Side-chain replacements in a minibinder against an Aha1-like domain protein

The target was an Activator of Hsp90 ATPase homologue 1/2-like C-terminal domain-containing protein. Its site combined an aromatic-rich surface, formed by helices, strands and loops, with a polar and charged rim. The binder was a helical minibinder of 68 residues. All the structures and binding outcomes here were computed, and none was measured.

Target sequence: MKAENNHFAKAEMLIRKPVSEVFQAFINPEITRKFWFTKGSGKLEQDTTTEWTWEMYGFSLTVTTHVLQENHKIVIEWGNPDETTLVEWIFSPLNENETFVSITNSGLKGDADKIIDQVRNSTEGFTLVLAGAKAYLEHNILLNLVLDRFPKGLA

Starting binder sequence: QKPDLNPWQLLFAFALLPGHREMVAAHMKKLGKTGEPTEAEREEVLRANFSPEKQDLIRKAALWEARQ

Structure prediction before any mutation:
């Protein structure tokens, strides 16, 4: 039997903004779309389902929000039906103007090779998201990190 | 086969699909062929132009898309 409960991917980053501002960036798709998906169906709300779309790839997926604790925690469920995983944000204010964000993707499934791949891909992906969020929130710069990870013409 | 991808794998895989499709189209044009490329022709282009990791992602994205 695989030891599924202890496998996770984690990405963490200091964002030099108040916790309220950083939290809003991840629940309000008008902000999140500046650094992650390009269209969201609505704000994240407790026990609701939303759709995230990456228009440049013609790809959408649905997410279900299980926990929404203002300025502190978000937990969503996402992925294929029957094989979903959890993504948890913890927002920790270090002071009035600095927030430490920890994103954990847990509940990873499959054999050891599949789990290793998931850890690798999710760690990279959420690190790009956090870096893009930092650039946007602190400097009003759109880095397009998700798009640029796989630029057209690269093989 | 059942695609077994988390959302980041799906996202990255879908990001790669347009490049593969463009290379297949260019390959078919270079050969003067019309009509839908065969699976073998798609695979030939895939193996010739993408690393093993990217090949795997592209194959999985195609399976996921087919199940939608």
């Amino acid at each position: 039997m695989k030891a599924e409960n202890n496998h996770f991917a984690k990405a963490e980053m200091l964002i030099r903004k108040p916790v309220s501002e950083v939290f809003q960036a991840f629940i309000n798709p008008e902000i999140t779309r500046k650094f992650w998906f390009t269209k969201g169906s609505g704000k994240l709300e407790q026990d609701t389902t939303t759709e995230w779309t990456w228009e440049m790839y013609g790809f959408s997926l649905t997410v279900t929000t299980h926990v929404l604790q203002e300025n502190h925690k978000i937990v969503i469920e996402w992925g294929n039906p029957d094989e979903t995983t959890l993504v948890e944000w913890i927002f920790s204010p270090l002071n009035e103007n600095e927030t430490f964000v920890s994103i954990t993707n847990s509940g990873l499934k499959g054999d050891a090779d599949k789990i290793i791949d998931q850890v690798r891909n999710s760690t990279e992906g959420f690190t790009l998201v956090l870096a893009g969020a930092k650039a946007y929130l602190e400097h009003n710069i759109l880095l397009n990190l998700v798009l640029d990870r796989f630029p057209k013409g690269l093989a | 086969q059942k695609p077994d991808l988390n959302p980041w794998q799906l996202l990255f895989a879908f990001a790669l699909l347009p490049g593969h499709r463009e290379m297949v189209a260019a390959h078919m044009k270079k050969l003067g062929k019309t009509g839908e490329p065969t699976e073998a022709e798609r695979e030939e282009v895939l193996r010739a132009n993408f690393s093993p990791e990217k090949q795997d992602l592209i194959r999985k994205a195609a399976l996921w898309e087919a199940r939608q």

Most of the starting interface lay on the binder's first helix. Its Pro7, Trp8 and Leu11 faced a hydrophobic region that included target Trp36, Trp54, Tyr57, Phe59 and Trp78, while its Phe12, Ala15 and Leu16 met target Phe150. The binder's N-terminal loop lay by target Glu83 and Lys114, and its third helix reached target Phe59, Asn80 and Ala155. Each step was made on the current lead, meaning the best design so far, and compared with it.

Step 1. Following p.Gln9His, the binder was predicted to bind the target more weakly. Gln9, in the first helix, had rested against target Asn121, whereas histidine only grazed Asn121 and Asp117. A flexible amide probably fitted this polar edge better than a rigid ring. The starting design remained the current lead.

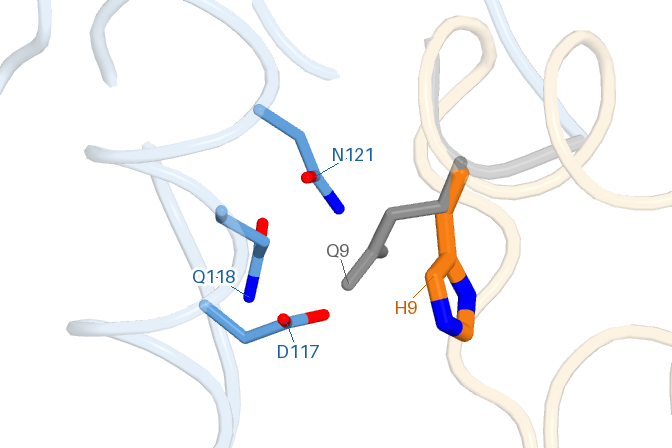
Binder p.Gln9His by target Asp117, Gln118 and Asn121, with the old side chain gray, the new one orange and target residues blue. Throughout, dashed lines are the polar contacts of just the one model drawn; some don't hold up in repeat predictions, and the text doesn't count them.

Step 2. The p.Asp4Thr change seemed to do nothing to predicted binding. In the N-terminal loop, Asp4 had formed a salt bridge with target Lys114 while sitting near the like-charged target Glu83. Threonine simply lay against Glu83, and binder Trp64 lost its hydrogen bond to target Asn80. Relief of the repulsion may have offset the lost attractions. The replacement was not kept.

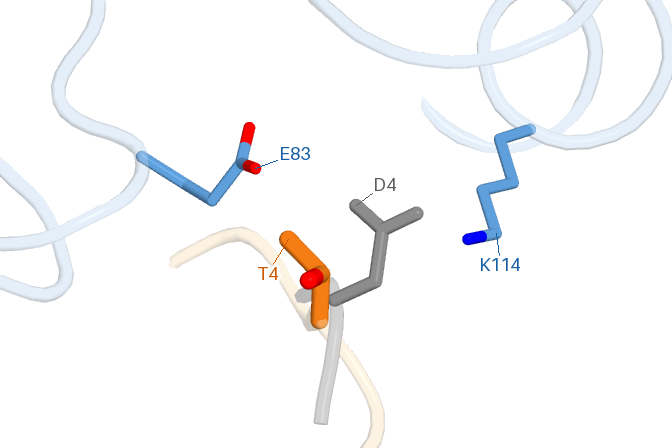
Binder p.Asp4Thr with target Glu83 and Lys114.

Step 3. Modelled binding by the variant with p.Gln9Leu, p.Leu10Pro, p.Asn49Ser and p.Lys54Arg trailed that of the current lead. The original residues had touched target Asn121, Phe59, Phe150 and Ala155, but the variant could not be placed reliably, leaving its contacts unknown. Proline lacks a backbone NH and could have disturbed the first helix, although its effect was not isolated. All four were dropped.

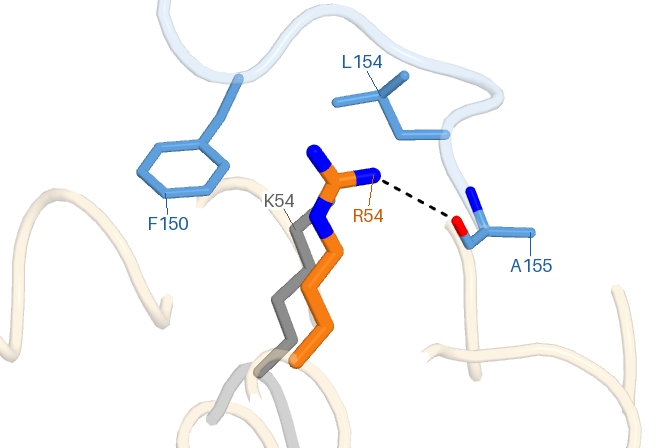
Binder p.Lys54Arg beside target Phe150, Leu154 and Ala155.

Step 4. Under p.Asn6Gln, p.Leu11Trp, p.Ala15Phe and p.Phe50Glu, predicted binding was severely impaired. Binder Leu11 and Ala15 had fitted against target Trp54, Tyr57, Phe59 and Phe150, and binder Asn6 had hydrogen-bonded to target Ser122. No trustworthy complex emerged for the variant. Two large rings a helical turn apart may have overcrowded that face, but any of the four could have contributed, and none was kept.

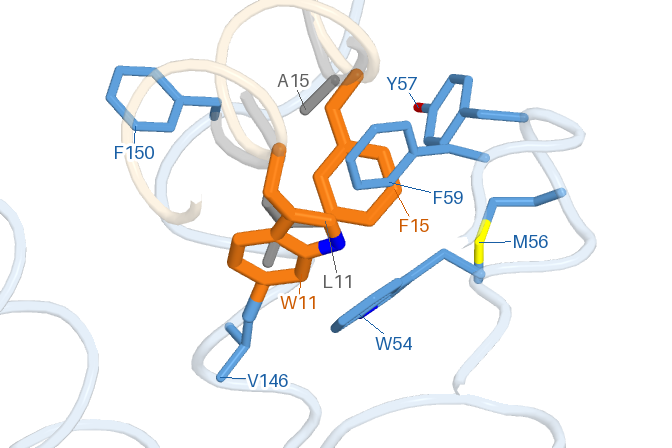
Binder p.Leu11Trp and p.Ala15Phe among target Trp54, Tyr57, Phe59 and Phe150.

Step 5. Following p.Leu11Lys, p.Phe12Ile, p.Phe14Tyr and p.Asn49Ser, the binder was expected to bind far more weakly. Its Phe12 and Phe14 had leaned on target Phe150 and Phe59 respectively, and the new arrangement was too uncertain to read. Burying a lysine charge among the aromatic neighbours of binder Leu11 would be costly, making that replacement a plausible but unproven cause. The current lead stood.

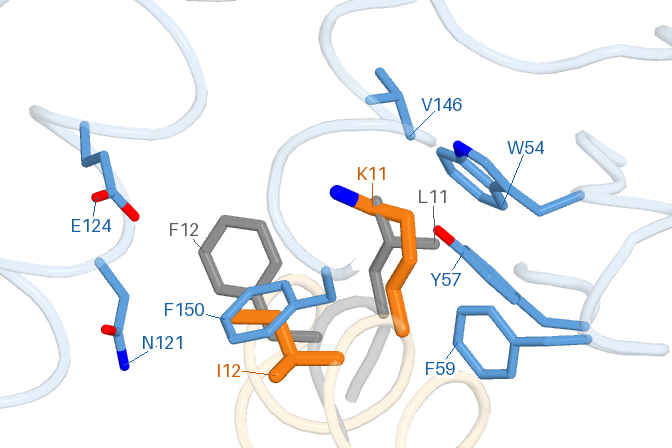
Binder p.Leu11Lys and p.Phe12Ile near target Trp54, Tyr57, Phe59 and Phe150.

Step 6. The combination of p.Asp4Asn, p.Trp8Ile, p.Gln9His and p.Ala15Val seemed to hurt predicted binding badly. Binder Trp8 had occupied a pocket whose lining included target Trp36, Trp78, Gly125, Phe126 and Val129. The variant's placement was unresolved, but isoleucine could hardly have filled the same space, and p.Gln9His had already fared worse alone. The set was discarded.

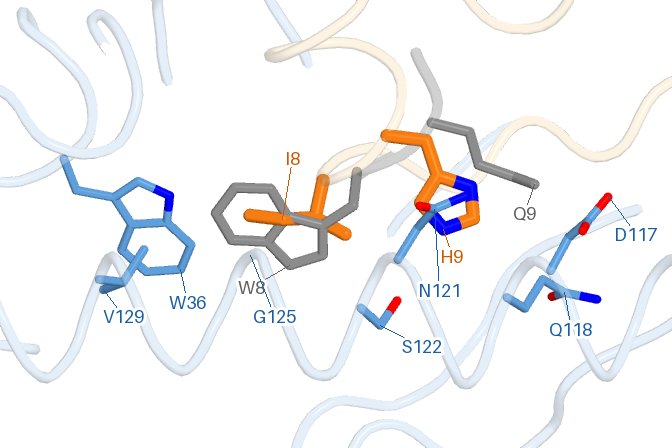
Binder p.Trp8Ile and p.Gln9His with target Trp36, Asn121, Ser122 and Val129.

Step 7. Computed binding by the p.Trp8Asn variant fell behind that of the current lead. Asparagine still touched target Trp78 and Ser122, and even hydrogen-bonded to the serine, but no longer reached target Trp36, Asn121, Gly125, Phe126 or Val129. Binder Gln9 picked up target Gln118. These polar gains apparently could not repay the loss of a large buried ring, so Trp8 stayed.

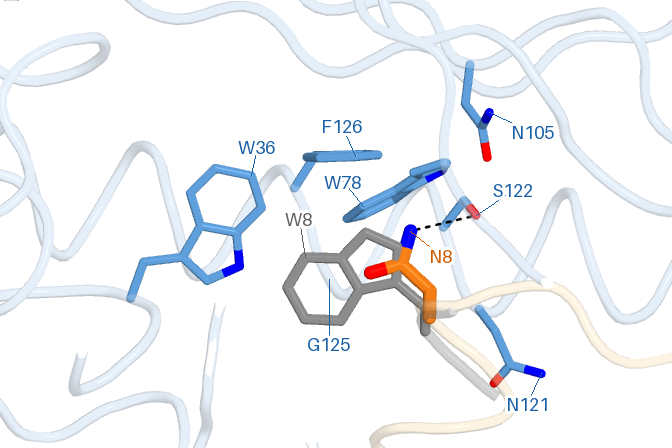
Binder p.Trp8Asn among target Trp36, Trp78, Ser122 and Phe126.

Step 8. Binding under p.Pro7Phe was predicted to be impaired. Pro7, at the start of the first helix, had nestled against target Leu61, Trp78 and Gly79. Phenylalanine left Gly79 and added target Trp36, Trp54 and Phe59, while binder Trp64 lost its hydrogen bond to target Asn80. Wider contact thus brought no benefit, perhaps because the compact proline both fitted the site and started the helix well. Proline was retained.

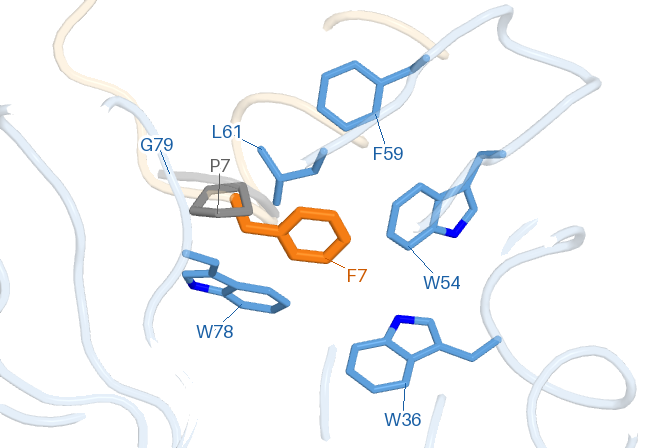
Binder p.Pro7Phe with target Trp36, Trp54, Phe59, Leu61, Trp78 and Gly79.

Step 9. Following p.Lys54Gly, modelled binding was weaker. From the third helix, Lys54 had lain against target Phe150 and Ala155 and hydrogen-bonded to the Ala155 backbone. Glycine made no lasting contact, and a new salt bridge from binder Glu53 to target Arg120 did not compensate. Both the lost hold on the target's C-terminus and glycine's poor helix propensity may have mattered. Lysine stayed.

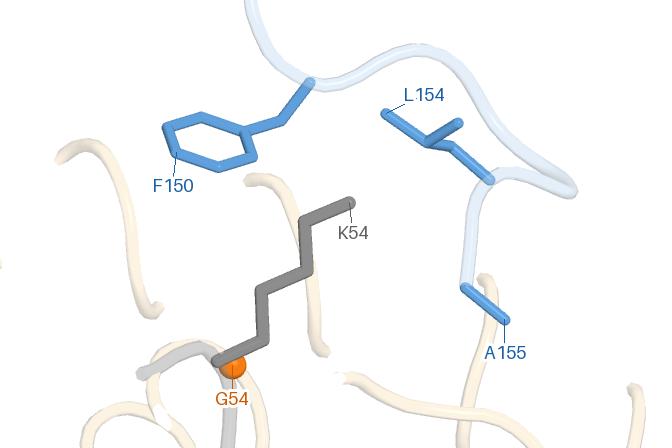
Binder p.Lys54Gly beside target Phe150, Leu154 and Ala155.

Step 10. The p.Asp4Glu change appeared to leave computed binding where it was. The longer acid gave up the salt bridge to target Lys114 and lay against target Glu83, still near a like charge. Binder Glu53 paired with target Arg120, and the hydrogen bond from binder Trp64 to target Asn80 disappeared. Together with step 2, this suggested that the Lys114 bridge was dispensable. The current lead kept Asp4.

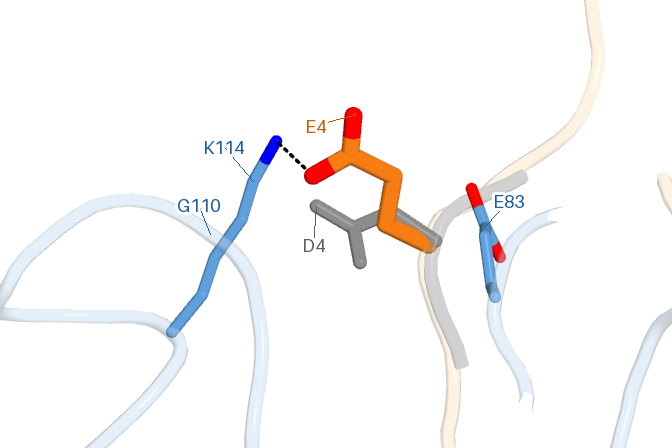
Binder p.Asp4Glu near target Glu83, Gly110 and Lys114.

Step 11. Predicted binding by the variant with p.Trp8Ile, p.Leu10Tyr, p.Phe14Ile and p.Leu16Met trailed that of the current lead. All four lay in the first helix, where the old side chains had filled the tryptophan pocket and covered target Phe59 and Phe150. The new contacts could not be assigned with confidence. Given step 7, losing binder Trp8 was a likely contributor, though not separable from the rest. None was carried forward.

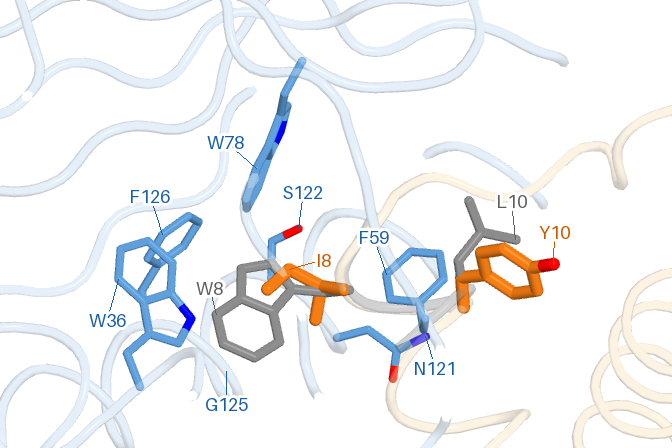
Binder p.Trp8Ile and p.Leu10Tyr with target Trp36, Phe59, Trp78 and Phe126.

Step 12. Under p.Leu5Tyr, p.Pro7Ile, p.Trp8Asn and p.Leu11Met, modelled binding was impaired. Binder Leu5 had only brushed target Asn80, but Pro7, Trp8 and Leu11 had formed the binder's central hydrophobic patch. No dependable binding geometry was obtained. Since p.Trp8Asn had been unfavorable alone, the result said little about the other three, and the current lead was unchanged.

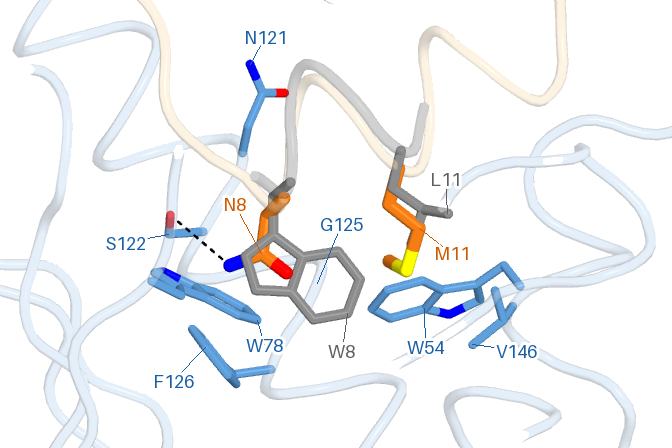
Binder p.Trp8Asn and p.Leu11Met near target Trp54, Trp78, Ser122 and Val146.

Step 13. Following p.Phe12Arg, the binder was predicted to bind more strongly. Arginine kept this first-helix position's contact with target Phe150, despite approaching the like-charged target Arg149. Binder Pro3 gained a backbone hydrogen bond to target Asn80, binder Trp8 reached Phe150, and the backbones of binder Ala15 and target Gly153 hydrogen-bonded. Binder Leu16 left Phe150, and binder Trp64 lost its bond to Asn80. Arginine's aliphatic stem and water-friendly tip may have suited this rim position and let the helix settle differently. This variant became the current lead.

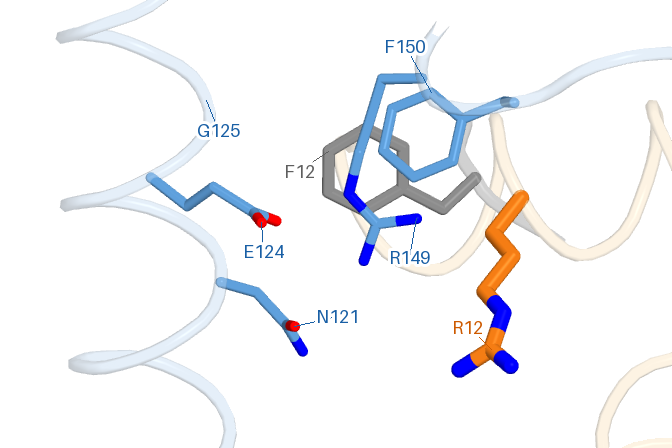
Binder p.Phe12Arg with target Asn121, Glu124, Arg149 and Phe150.

Step 14. The p.Pro3Ile change seemed to help predicted binding. This loop position made the same backbone hydrogen bond to target Asn80 before and after, and the only gain was binder Trp64 meeting target Pro81. The contacts did not really explain the result, though removing proline's constraint may have relaxed the loop. Ile3 joined Arg12 in the current lead.

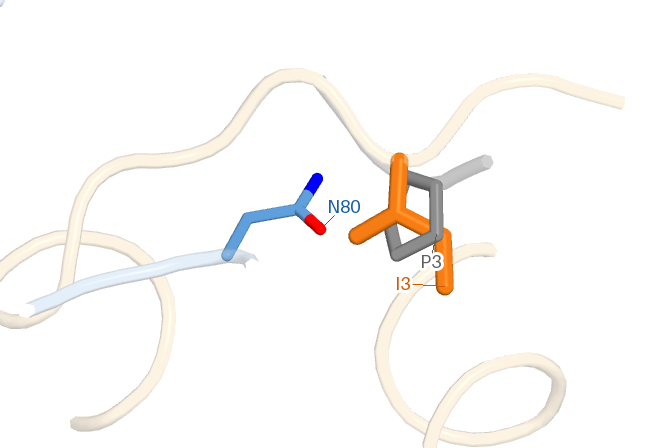
Binder p.Pro3Ile beside target Asn80.

Step 15. Computed binding by the p.Leu10Met variant resembled that of the current lead. Both side chains rested on target Phe59 from the first helix, while binder Trp64 lost touch with target Leu61. Either hydrophobic residue apparently covered the ring adequately. The replacement was not adopted at this step.

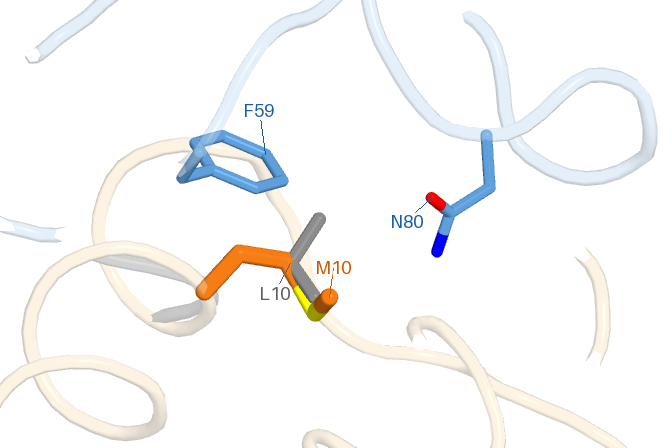
Binder p.Leu10Met with target Phe59 and Asn80.

Step 16. Binding under p.Phe14Met was predicted to be preserved. One helical turn further on, methionine took over phenylalanine's contact with target Phe59, and binder Trp64 slipped off target Pro81. An aromatic ring therefore seemed unnecessary here. With no gain, the current lead stayed as it was.

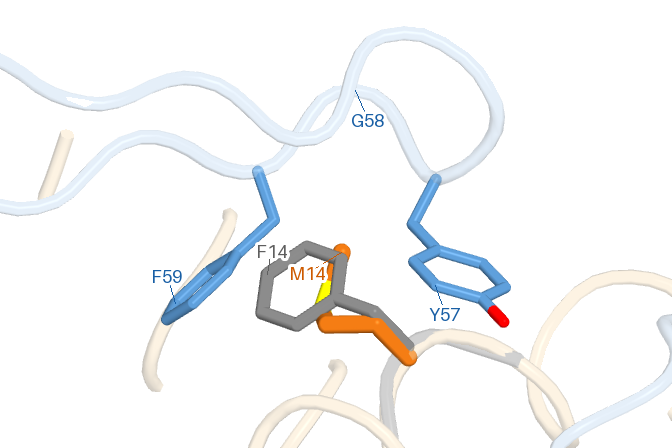
Binder p.Phe14Met near target Tyr57, Gly58 and Phe59.

Step 17. Following p.Leu10Met, p.Phe14Met, p.His20Phe and p.Trp64Tyr, the binder was expected to bind more strongly. Its Met10 stayed on target Phe59, its Met14 shifted to target Tyr57, and position 20 had no persistent target contact either way. In the third helix, Trp64 had spread over target Phe59, Leu61, Asn80 and Pro81, whereas tyrosine kept Phe59 and hydrogen-bonded to the target Ser60 backbone. Binder Leu5 gained a backbone hydrogen bond to Asn80 and binder Pro18 met target Lys152, while binder Asp4 and Asn6 lost their packing against target Lys114 and Gln118. Each methionine had been neutral alone, so the gain may have come from Tyr64 engaging the target strand, an indirect effect of Phe20, or the combination. All four were carried forward.

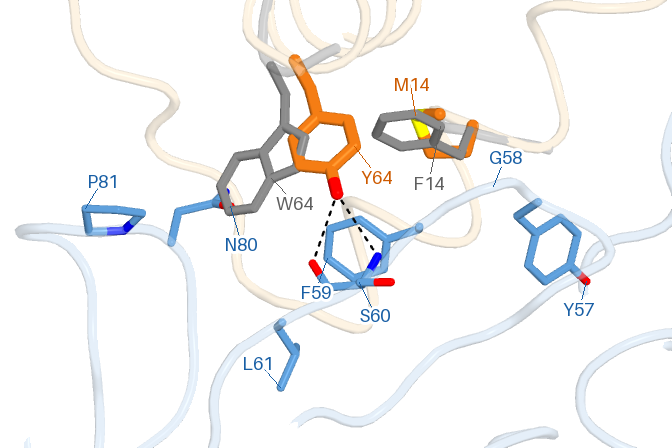
Binder p.Trp64Tyr and p.Phe14Met with target Tyr57, Phe59, Ser60 and Asn80.

Step 18. The combination of p.Asn6Asp, p.Gln9Arg, p.Leu11Phe and p.Phe50Asn seemed to hurt modelled binding. Binder Asp6 hydrogen-bonded to target Asn121 in place of Ser122, and binder Arg9 kept Asn121 but came near the positive target Arg120. Binder Phe11 added target Val146 to leucine's contacts, while binder Asn50 and Pro18 lost target Ala155 and Lys152 respectively. Repulsion, crowding or a looser hold on the target's tail could each have contributed. The set was dropped.

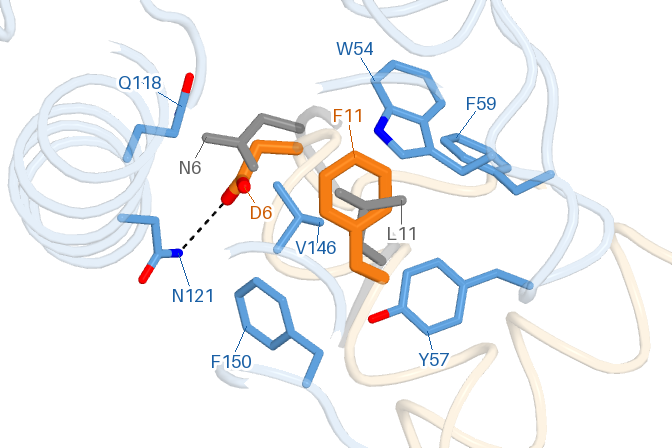
Binder p.Leu11Phe and p.Asn6Asp among target Trp54, Tyr57, Gln118, Asn121 and Val146.

The best design overall came from step 17 and carried p.Pro3Ile, p.Leu10Met, p.Phe12Arg, p.Phe14Met, p.His20Phe and p.Trp64Tyr. Its predicted binding was far better than the starting design's, and its interface was modelled with confidence.

Final binder sequence: QKIDLNPWQMLRAMALLPGFREMVAAHMKKLGKTGEPTEAEREEVLRANFSPEKQDLIRKAALYEARQ

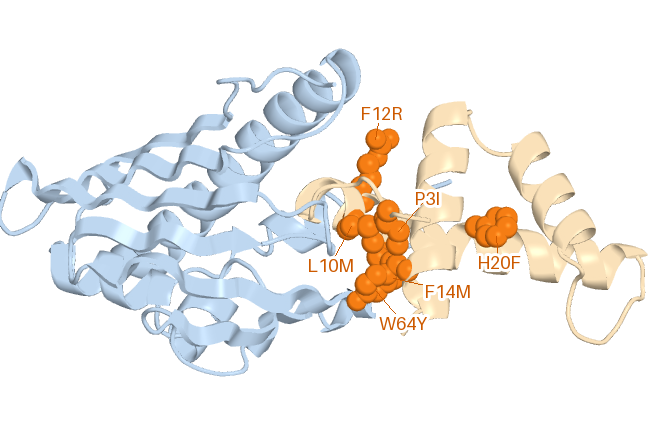
The whole final complex, with the target pale blue, the binder pale orange and side chains that differ from the start as orange spheres.

For this target, the predictions favored a binder helix presenting Pro7, Trp8, Leu11 and Ala15 to the aromatic surface. Single replacements supported a compact proline at position 7 and a pocket-filling tryptophan at 8. The case for a medium hydrophobe at 11 and a small residue at 15 rested only on combined replacements. Around this core, the models preferred binder Gln9 against target Asn121 and binder Lys54 holding the backbone of target Ala155.

The predicted gains lay at the edges. Arginine at binder position 12 and isoleucine at 3 each helped alone, while Tyr64, bonded to the target Ser60 backbone, belonged to a favorable group. Binder positions 10 and 14 accepted methionine in place of other hydrophobes, and position 4 tolerated threonine or glutamate. The predictions argued against a small polar residue at 8, a bulky ring at 7, histidine at 9 and glycine at 54, and less certainly against proline at 10, charge at 11, or extra bulk at 11 and 15.